# Reading a Nanobody Interface, Swap by Swap

Our target is a Zn-ribbon motif protein: MKWKEMAKPNKKGPIKTIMIFCAKCRAPLYKYRKGGKGALVKCFVERIVEDHTNKQCECPNCQSTFARETLIRGTPAYKMIGGKVMAK

Our starting nanobody, numbered sequentially along the chain: EVQLVESGGGLVQPGGSLTLSCAASGSIADAYWTAWYRQAPGKKRELVAGIQRDGSANYMDSVKGRFTISRDNAKNSVYLQMNSLRAEDTAVYYCAAVYNFGSSLTLYWGQGTLVTVSS

Computed backbone of the complex, before any changes:
């Protein structure tokens, strides 16, 4: 099956696995494979390795909304709300 | 490196009580957030209760009023008091903690302790 291999991001700088945390209460939200070096402005759903949320885009501990659902070129993603998450 | 070790799990009848303990090898006072999660067979691991550094606690809806999370910094331990236990509380319970070492937050997990609620 080719689609999994074709989704591998070998053209963008190094892939790093990071943890994303709620900025308000420090609860973990996602373990994420981040491509590129820039700020975390979005998370592609397919790159989320561990999802610690119960309800989409809400912190499971304090219920803070930290992201919004979106599509980027047809690919499901969460657009991060500034100041609501901490990464690394 | 922080190690978390859970204890206190076991078999208990519905309506019974258990206290889970989580001992940390490092200072639990330095943890930004500590919590208990649980995972039942075939289900996603879910947050049961969390407690922040300032003592603020949060609970999942189905355990509110029955479970209490607490922290004892002198004993480097976090506790989950479970009362009025139900069959649906049967799961492996995991301790988790978030620490800040330098400029990065790190999530640590224990190995889990089994709670079985059955008559």
């Amino acid at each position: 099956m080719k689609w999994k291999e074709m989704a591998k991001p070998n053209k963008k700088g190094p892939i790093k696995t990071i943890m994303i945390f709620c900025a308000k209460c420090r609860a973990p939200l996602y373990k994420y494979r981040k491509g590129g070096k820039g700020a975390l402005v979005k998370c592609f759903v397919e790159r989320i390795v561990e999802d610690h949320t119960n309800k989409q885009c809400e912190c499971p501990n304090c219920q803070s909304t930290f992201a919004r659902e979106t599509l980027i070129r047809g690919t499901p993603a969460y657009k991060m709300i500034g100041g609501k998450v901490m990464a690394k | 490196e922080v190690q978390l070790v859970e204890s206190g799990g076991g078999l208990v009848q519905p309506g019974g009580s258990l206290t889970l303990s989580c001992a940390a090898s490092g200072s639990i006072a330095d943890a930004y957030w500590t919590a208990w999660y649980r995972q039942a067979p075939g289900k996603k691991r879910e947050l049961v209760a969390g407690i922040q550094r300032d003592g603020s606690a949060n609970y999942m809806d189905s355990v509110k009023g029955r479970f209490t999370i607490s922290r004892d910094n002198a004993k480097n331990s976090v506790y989950l008091q479970m009362n009025s236990l139900r069959a649906e509380d049967t799961a492996v319970y995991y301790c988790a903690a978030v620490y800040n070492f330098g400029s990065s937050l790190t999530l640590y997990w224990g190995q889990g302790t089994l709670v079985t609620v059955s008559s």

Every structure and binding effect here is a computational prediction, with no experimental measurement behind it.

## Mutant 1

We begin with four swaps in the nanobody: asparagine 58 to phenylalanine in CDR2 and, in CDR3, valine 98 to tyrosine, leucine 105 to glycine and leucine 107 to isoleucine. On the target, Asn58 touches Asn61, Val98 touches Phe21, Leu105 spans Phe21 and Met86, and Leu107 meets Pro28.

The set is predicted to impair binding severely, so the start remains our baseline. No reliable pose emerges. Glycine may leave a hydrophobic patch uncovered, but we cannot separate the four effects.

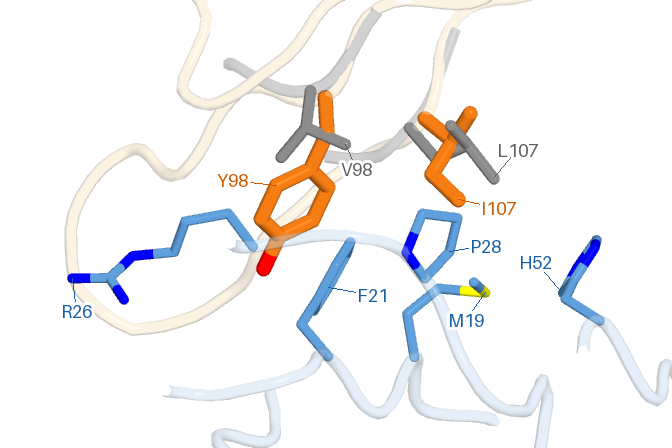
Leucine 107 to isoleucine and valine 98 to tyrosine on the baseline pose, with old side chains gray, new ones orange, and target residues including Phe21 and Pro28 blue. Only one of the repeated predictions is pictured each time, with dashes for its possible hydrogen bonds; the description keeps to bonds found in a majority of the models.

## Mutant 2

Next come tyrosine 32 to asparagine in CDR1, glycine 50 to alanine in CDR2, and leucine 105 to phenylalanine and threonine 106 to tyrosine in CDR3. Tyr32 rests on target Arg26 and Leu105 on Phe21 and Met86, while Gly50 grazes Asn61 and Thr106 grazes Phe21.

Predicted binding is badly impaired, and the placement is uncertain. Perhaps two new rings overcrowd CDR3.

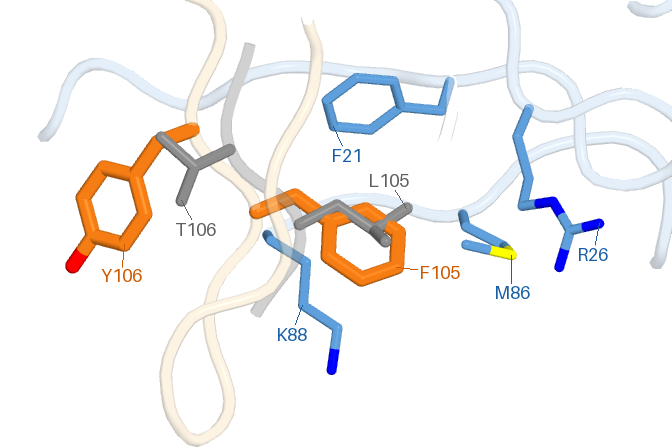
Leucine 105 to phenylalanine and threonine 106 to tyrosine, near target Phe21 and Met86.

## Mutant 3

Now take one swap, glycine 50 to leucine, at a position that only brushes target Asn61.

This alone is predicted to impair binding greatly, leaving no trustworthy pose. Glycine has no side chain, so its value may be the room it leaves.

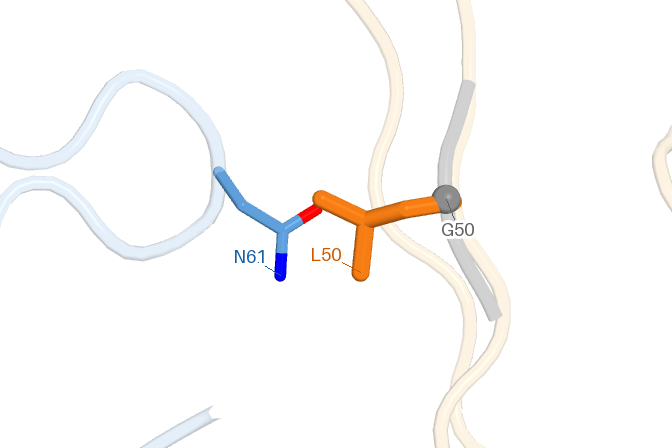
Glycine 50 to leucine, laid onto the baseline pose beside target Asn61.

## Mutant 4

What about glycine 50 to lysine, putting a flexible, charged chain by the same target Asn61?

Modelled binding is sharply impaired, with no clear pose. Since hydrophobic and charged replacements fare alike, size is the likelier problem.

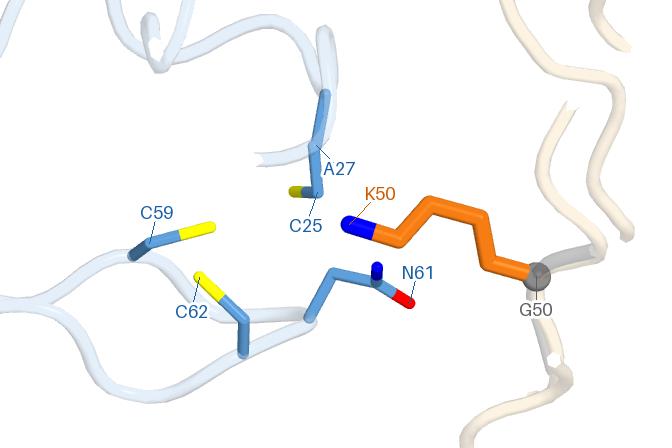
Glycine 50 to lysine on the baseline pose, near target Cys25, Cys59, Asn61 and Cys62.

## Mutant 5

Here we combine glycine 50 to tryptophan, glutamine 52 to tryptophan, serine 104 to aspartate and leucine 107 to valine. In CDR2, Gly50 skims target Asn61 and Gln52 lies against Cys25. In CDR3, Ser104 just reaches target Lys88 and Leu107 contacts Pro28.

We get a large predicted impairment and no dependable structure. The bulk at position 50 could be enough to explain it.

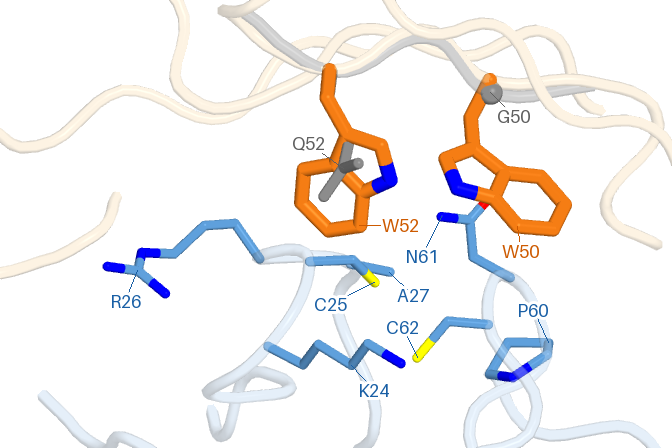
Glutamine 52 to tryptophan and glycine 50 to tryptophan on the baseline pose, near target Cys25 and Asn61.

## Mutant 6

Consider tyrosine 32 to aspartate, tryptophan 33 to tyrosine, glutamine 52 to valine and leucine 105 to glutamine. Trp33, in CDR1, covers target Arg26, Ala27, Pro28 and Asn61. Tyr32 shares Arg26, Gln52 meets Cys25, and Leu105 meets Phe21 and Met86.

Together they are predicted to impair binding heavily. No convincing pose remains, possibly because packing changes in all three loops at once.

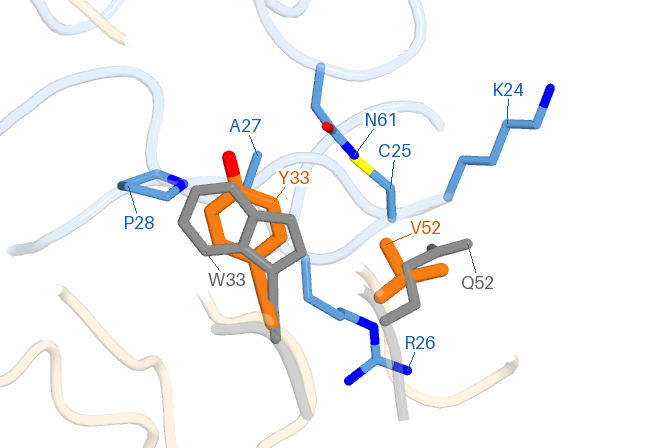
Tryptophan 33 to tyrosine and glutamine 52 to valine, near target Cys25, Arg26 and Asn61.

## Mutant 7

This mutant carries glycine 50 to leucine, valine 98 to tyrosine, serine 104 to alanine and leucine 107 to tryptophan. Val98 and Leu107 sit against target Phe21 and Pro28, while Gly50 and Ser104 graze Asn61 and Lys88.

Computed binding is far weaker, and the pose is unresolved. Leu50 is damaging alone, and its companions fail to rescue it.

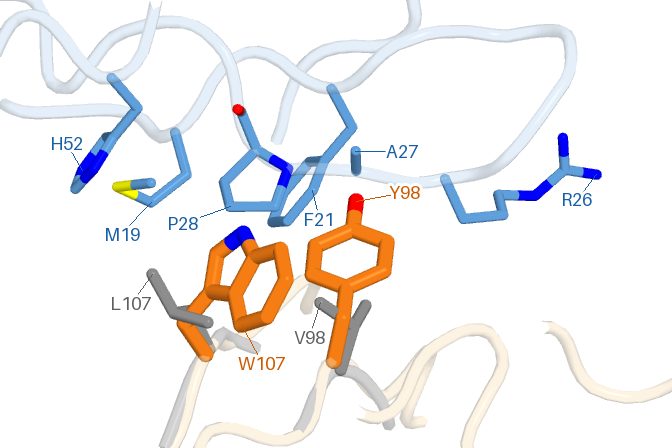
Leucine 107 to tryptophan and valine 98 to tyrosine on the baseline pose, near target Phe21 and Pro28.

## Mutant 8

Now try threonine 106 to glutamate, where the old residue hardly reaches target Phe21.

This swap is predicted to improve binding, and it becomes our baseline. Glu106 itself still only grazes Phe21. Elsewhere, though, Trp33 gains a hydrogen bond to target Asn61, Leu105 reaches Arg26, and Leu107 reaches Phe21. The effect looks indirect, perhaps through how CDR3 settles.

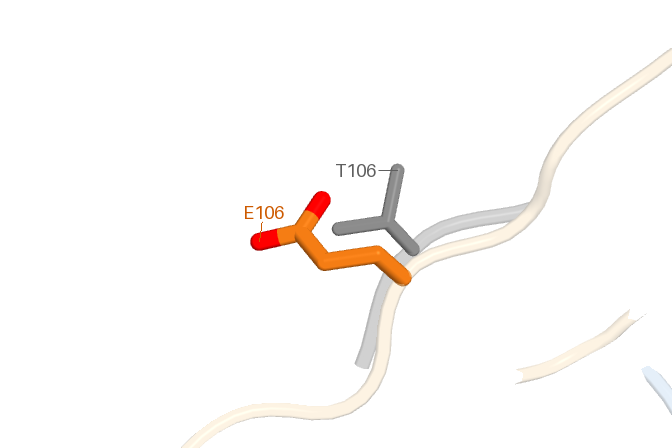
Threonine 106 to glutamate, with no target residue close enough to draw.

## Mutant 9

From there, we make tryptophan 33 to lysine, glycine 50 to threonine and glutamate 106 to tyrosine. Trp33 covers target Arg26 through Pro28 and hydrogen-bonds to Asn61. Gly50 lightly touches Asn61, as Glu106 does Phe21.

The prediction is severely impaired binding, without a credible pose. Losing the ring, crowding position 50 and giving up Glu106 could each contribute.

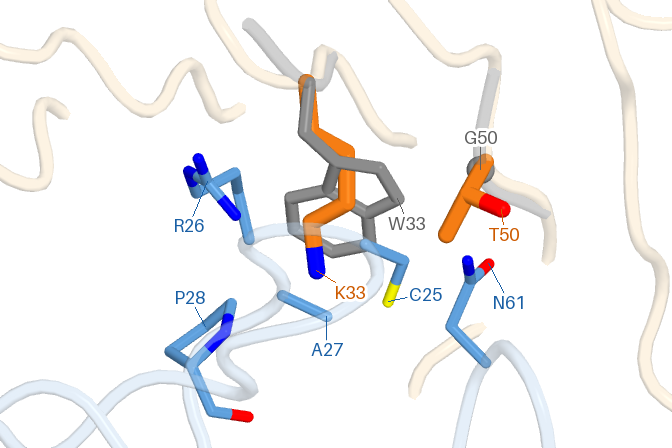
Tryptophan 33 to lysine and glycine 50 to threonine on the baseline pose, near target Arg26 and Asn61.

## Mutant 10

Glutamine 52 to leucine changes just the residue lying against target Cys25.

Predicted binding is greatly impaired, and we have no firm pose to inspect. Leucine's branched shape may fit poorly, but the contacts do not settle why.

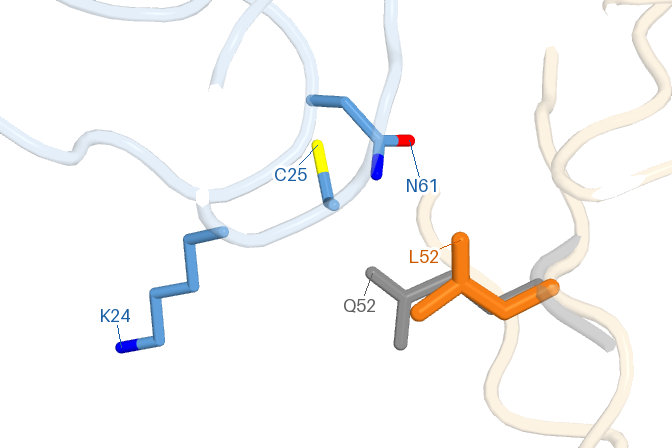
Glutamine 52 to leucine on the baseline pose, near target Lys24, Cys25 and Asn61.

## Mutant 11

Next are asparagine 58 to aspartate, valine 98 to threonine and leucine 105 to valine. On the target, Asn58 meets Asn61, Val98 meets Phe21, and Leu105 now spans Phe21, Arg26 and Met86.

These swaps are predicted to impair binding sharply, leaving the placement in doubt. A more polar residue and a shorter one might cover Phe21 less well.

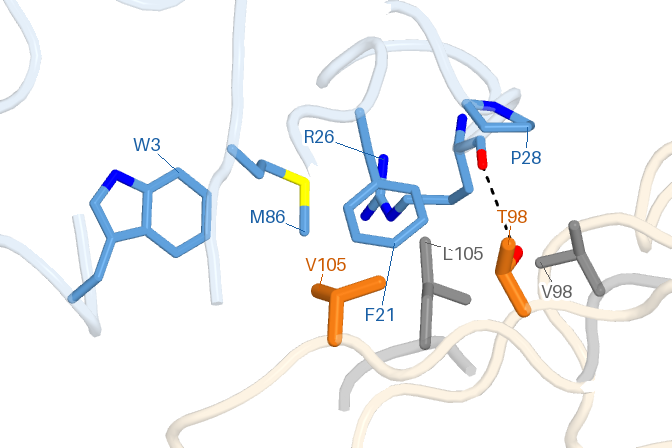
Leucine 105 to valine and valine 98 to threonine, near target Phe21 and Met86.

## Mutant 12

Take asparagine 58 to threonine, leucine 105 to isoleucine and leucine 107 to valine. Asn58 contacts target Asn61. Both leucines touch target Phe21, with Leu105 also on Arg26 and Met86, and Leu107 on Pro28.

Modelled binding suffers badly, and no pose is reliable. All three replacements branch next to the backbone, which may restrict their reach.

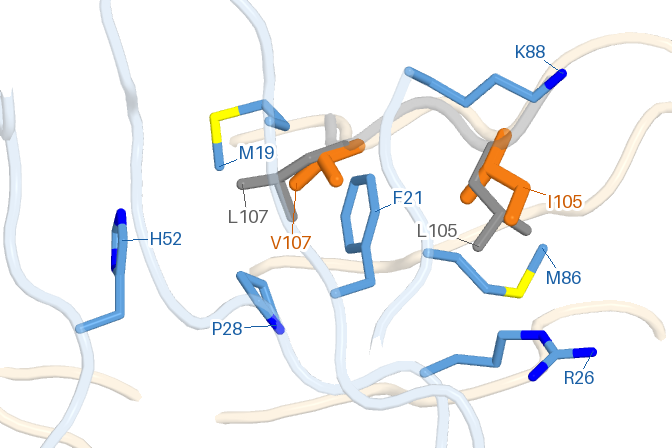
Leucine 105 to isoleucine and leucine 107 to valine, near target Phe21, Pro28 and Met86.

## Mutant 13

Tryptophan 33 to serine isolates the residue that bridges target Arg26, Ala27, Pro28 and Asn61.

It is predicted to impair binding drastically, with no dependable pose. Serine can hydrogen-bond, but presumably cannot replace that broad aromatic surface.

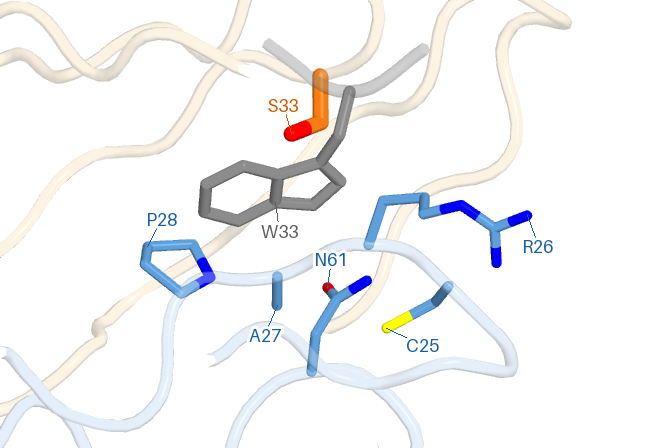
Tryptophan 33 to serine, near target Arg26, Ala27, Pro28 and Asn61.

## Mutant 14

Now we combine tryptophan 33 to arginine, glutamine 52 to asparagine, leucine 105 to phenylalanine and leucine 107 to arginine. Between them, the old residues cover target Phe21, Cys25 through Pro28, Asn61 and Met86.

Binding is heavily impaired in the prediction, and the pose is unclear. Two new positive charges near target Arg26 are plausible culprits, along with lost packing.

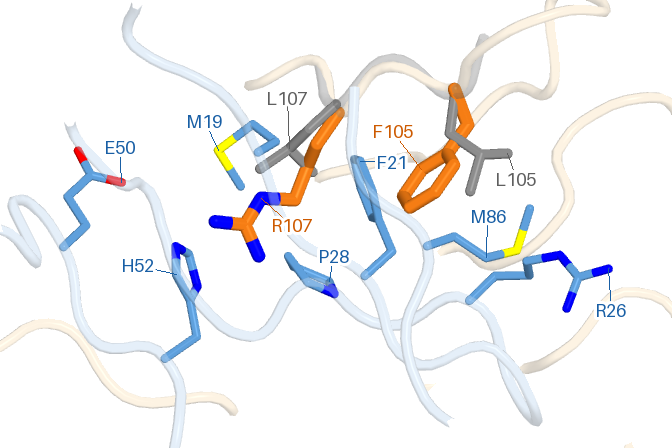
Leucine 105 to phenylalanine and leucine 107 to arginine on the baseline pose, near target Phe21, Arg26 and Pro28.

## Mutant 15

Here are glycine 50 to asparagine, leucine 105 to lysine, glutamate 106 to arginine and leucine 107 to alanine. The leucines cover target Phe21, Arg26, Pro28 and Met86, while Gly50 brushes Asn61 and Glu106 brushes Phe21.

This mutant is predicted to impair binding, so mutant 8 stays our baseline. The nanobody docks differently. Asn50 hydrogen-bonds to target Gln56. Lys105 lies against target Val45, Glu46 and Ile48, bonding to the backbone of the latter two. Arg106 grazes Glu46, and Ala107 touches Pro76 while its backbone bonds to Glu46. Without the leucines, the original site probably loses its hold.

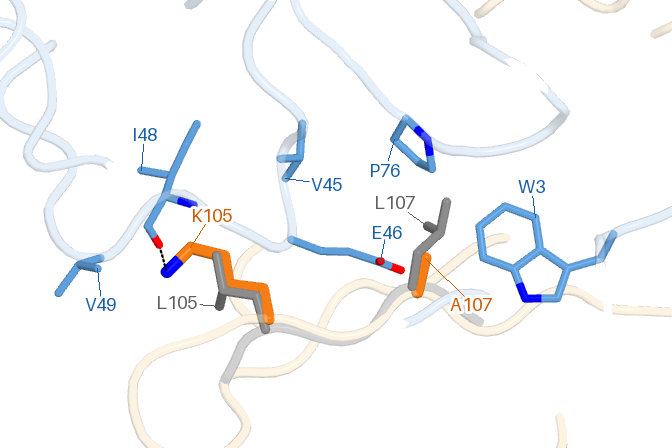
Leucine 105 to lysine and leucine 107 to alanine, with the baseline laid onto the new pose near target Glu46, Ile48 and Pro76.

## Mutant 16

Consider tryptophan 33 to phenylalanine, glutamine 52 to proline and serine 104 to glutamate. Trp33 covers target Arg26 through Pro28 and bonds to Asn61, Gln52 meets Cys25, and Ser104 by now rests on Lys88.

Predicted binding improves, and all three swaps enter the baseline. Phe33 keeps the packing but loses the hydrogen bond, Pro52 still meets Cys25, and Glu104 lies against Lys88. Framework Lys44 also recovers a salt bridge to target Asp51 that the start has. An acid beside Lys88 may help, though no mutant isolates it.

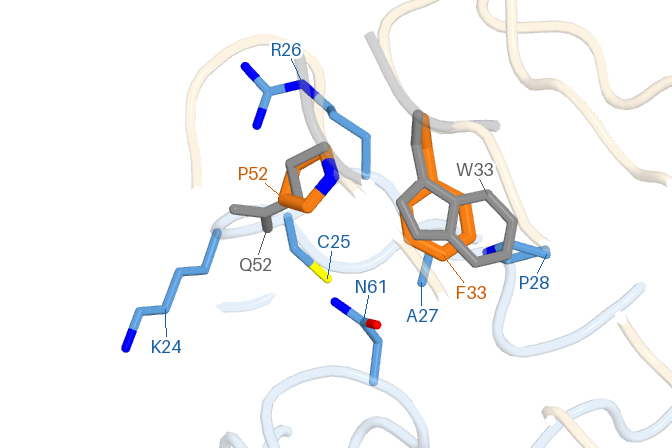
Tryptophan 33 to phenylalanine and glutamine 52 to proline, near target Cys25, Arg26 and Asn61.

## Mutant 17

We follow with tyrosine 32 to aspartate, phenylalanine 33 to tryptophan, proline 52 to glutamine and serine 103 to glycine. Tyr32 leans on target Arg26, Phe33 covers Arg26 through Pro28 plus Asn61, and Pro52 touches Cys25. In CDR3, the backbone of Ser103 hydrogen-bonds to target Lys88.

The combination is predicted to improve binding, and we carry it forward. Asp32 adds a salt bridge to Arg26, Trp33 regains its bond to Asn61, and Gln52 keeps Cys25. Gly103 has no lasting contact. The new polar pairings likely help. Notice that Asp32 also appears in mutant 6, so a group's outcome need not reflect each member.

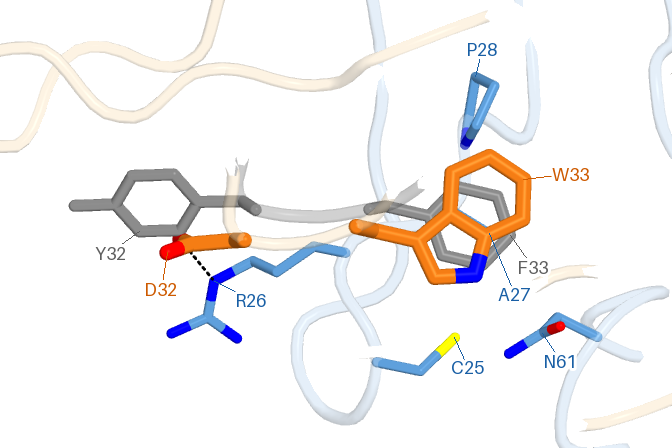
Phenylalanine 33 to tryptophan and tyrosine 32 to aspartate, near target Arg26 and Asn61.

## Mutant 18

Now take glycine 50 to alanine, glutamine 52 to methionine and leucine 105 to isoleucine. Gly50 skims target Asn61, Gln52 meets Cys25, and Leu105 covers Phe21, Arg26 and Met86.

Computed binding is severely impaired, and the baseline stands. The pose shifts: Ala50 and Met52 only graze Asn61, and Ile105 sits on Phe21 and Lys88. Asp32 loses its packing on Arg26, and Trp33 lets go of Asn61. Small changes in shape seem able to dislodge contacts in another loop.

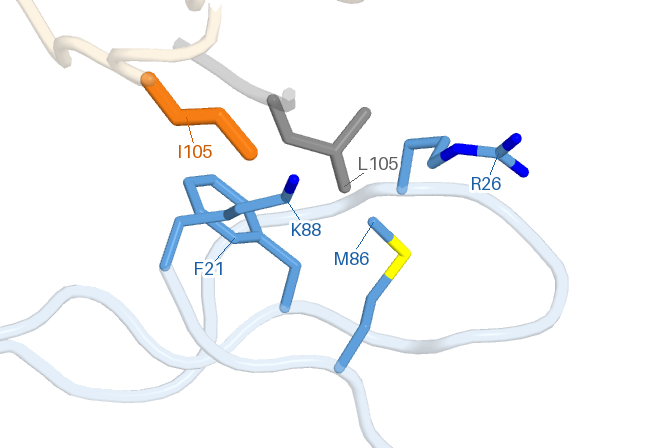
Leucine 105 to isoleucine, near target Phe21, Arg26, Met86 and Lys88.

## What this target wants

Mutant 17 ranks highest, with predicted binding far better than the start and a moderately confident interface. It differs from the start by Asp32, Gly103, Glu104 and Glu106.

Its sequence is: EVQLVESGGGLVQPGGSLTLSCAASGSIADADWTAWYRQAPGKKRELVAGIQRDGSANYMDSVKGRFTISRDNAKNSVYLQMNSLRAEDTAVYYCAAVYNFGGELELYWGQGTLVTVSS

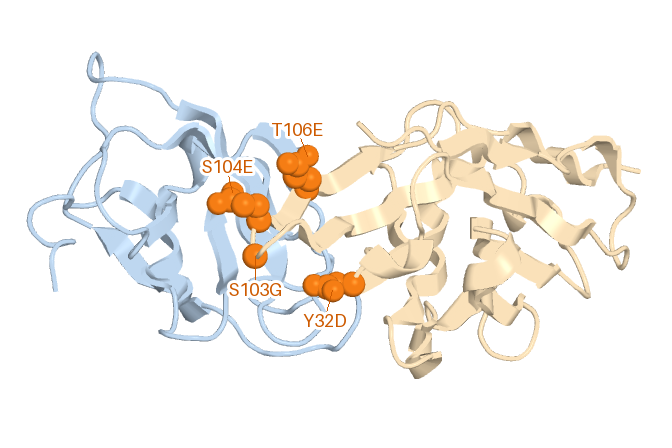
The final complex, with the target pale blue, the nanobody pale orange, and side chains that differ from the start as orange spheres.

The predictions favor an aromatic ring at nanobody position 33, across the target loop from Arg26 to Pro28, with tryptophan adding a hydrogen bond to Asn61. They favor hydrophobic Val98, Leu105 and Leu107 around the target's strand residue Phe21, although these are only ever swapped in groups.

Around that core, they favor complementary charges: nanobody Asp32, Glu104 and Lys44 form salt bridges with target Arg26, Lys88 and Asp51. Glu106 is the only improvement shown by a single swap, and it seems to act indirectly. Nanobody Leu47 and Asn58 add packing at target Asn61, while position 52 meets Cys25 with glutamine or, in one combination, proline.

They argue against any side chain tried at position 50, leucine at 52, removing the ring at 33 and, less certainly, replacing the CDR3 leucines.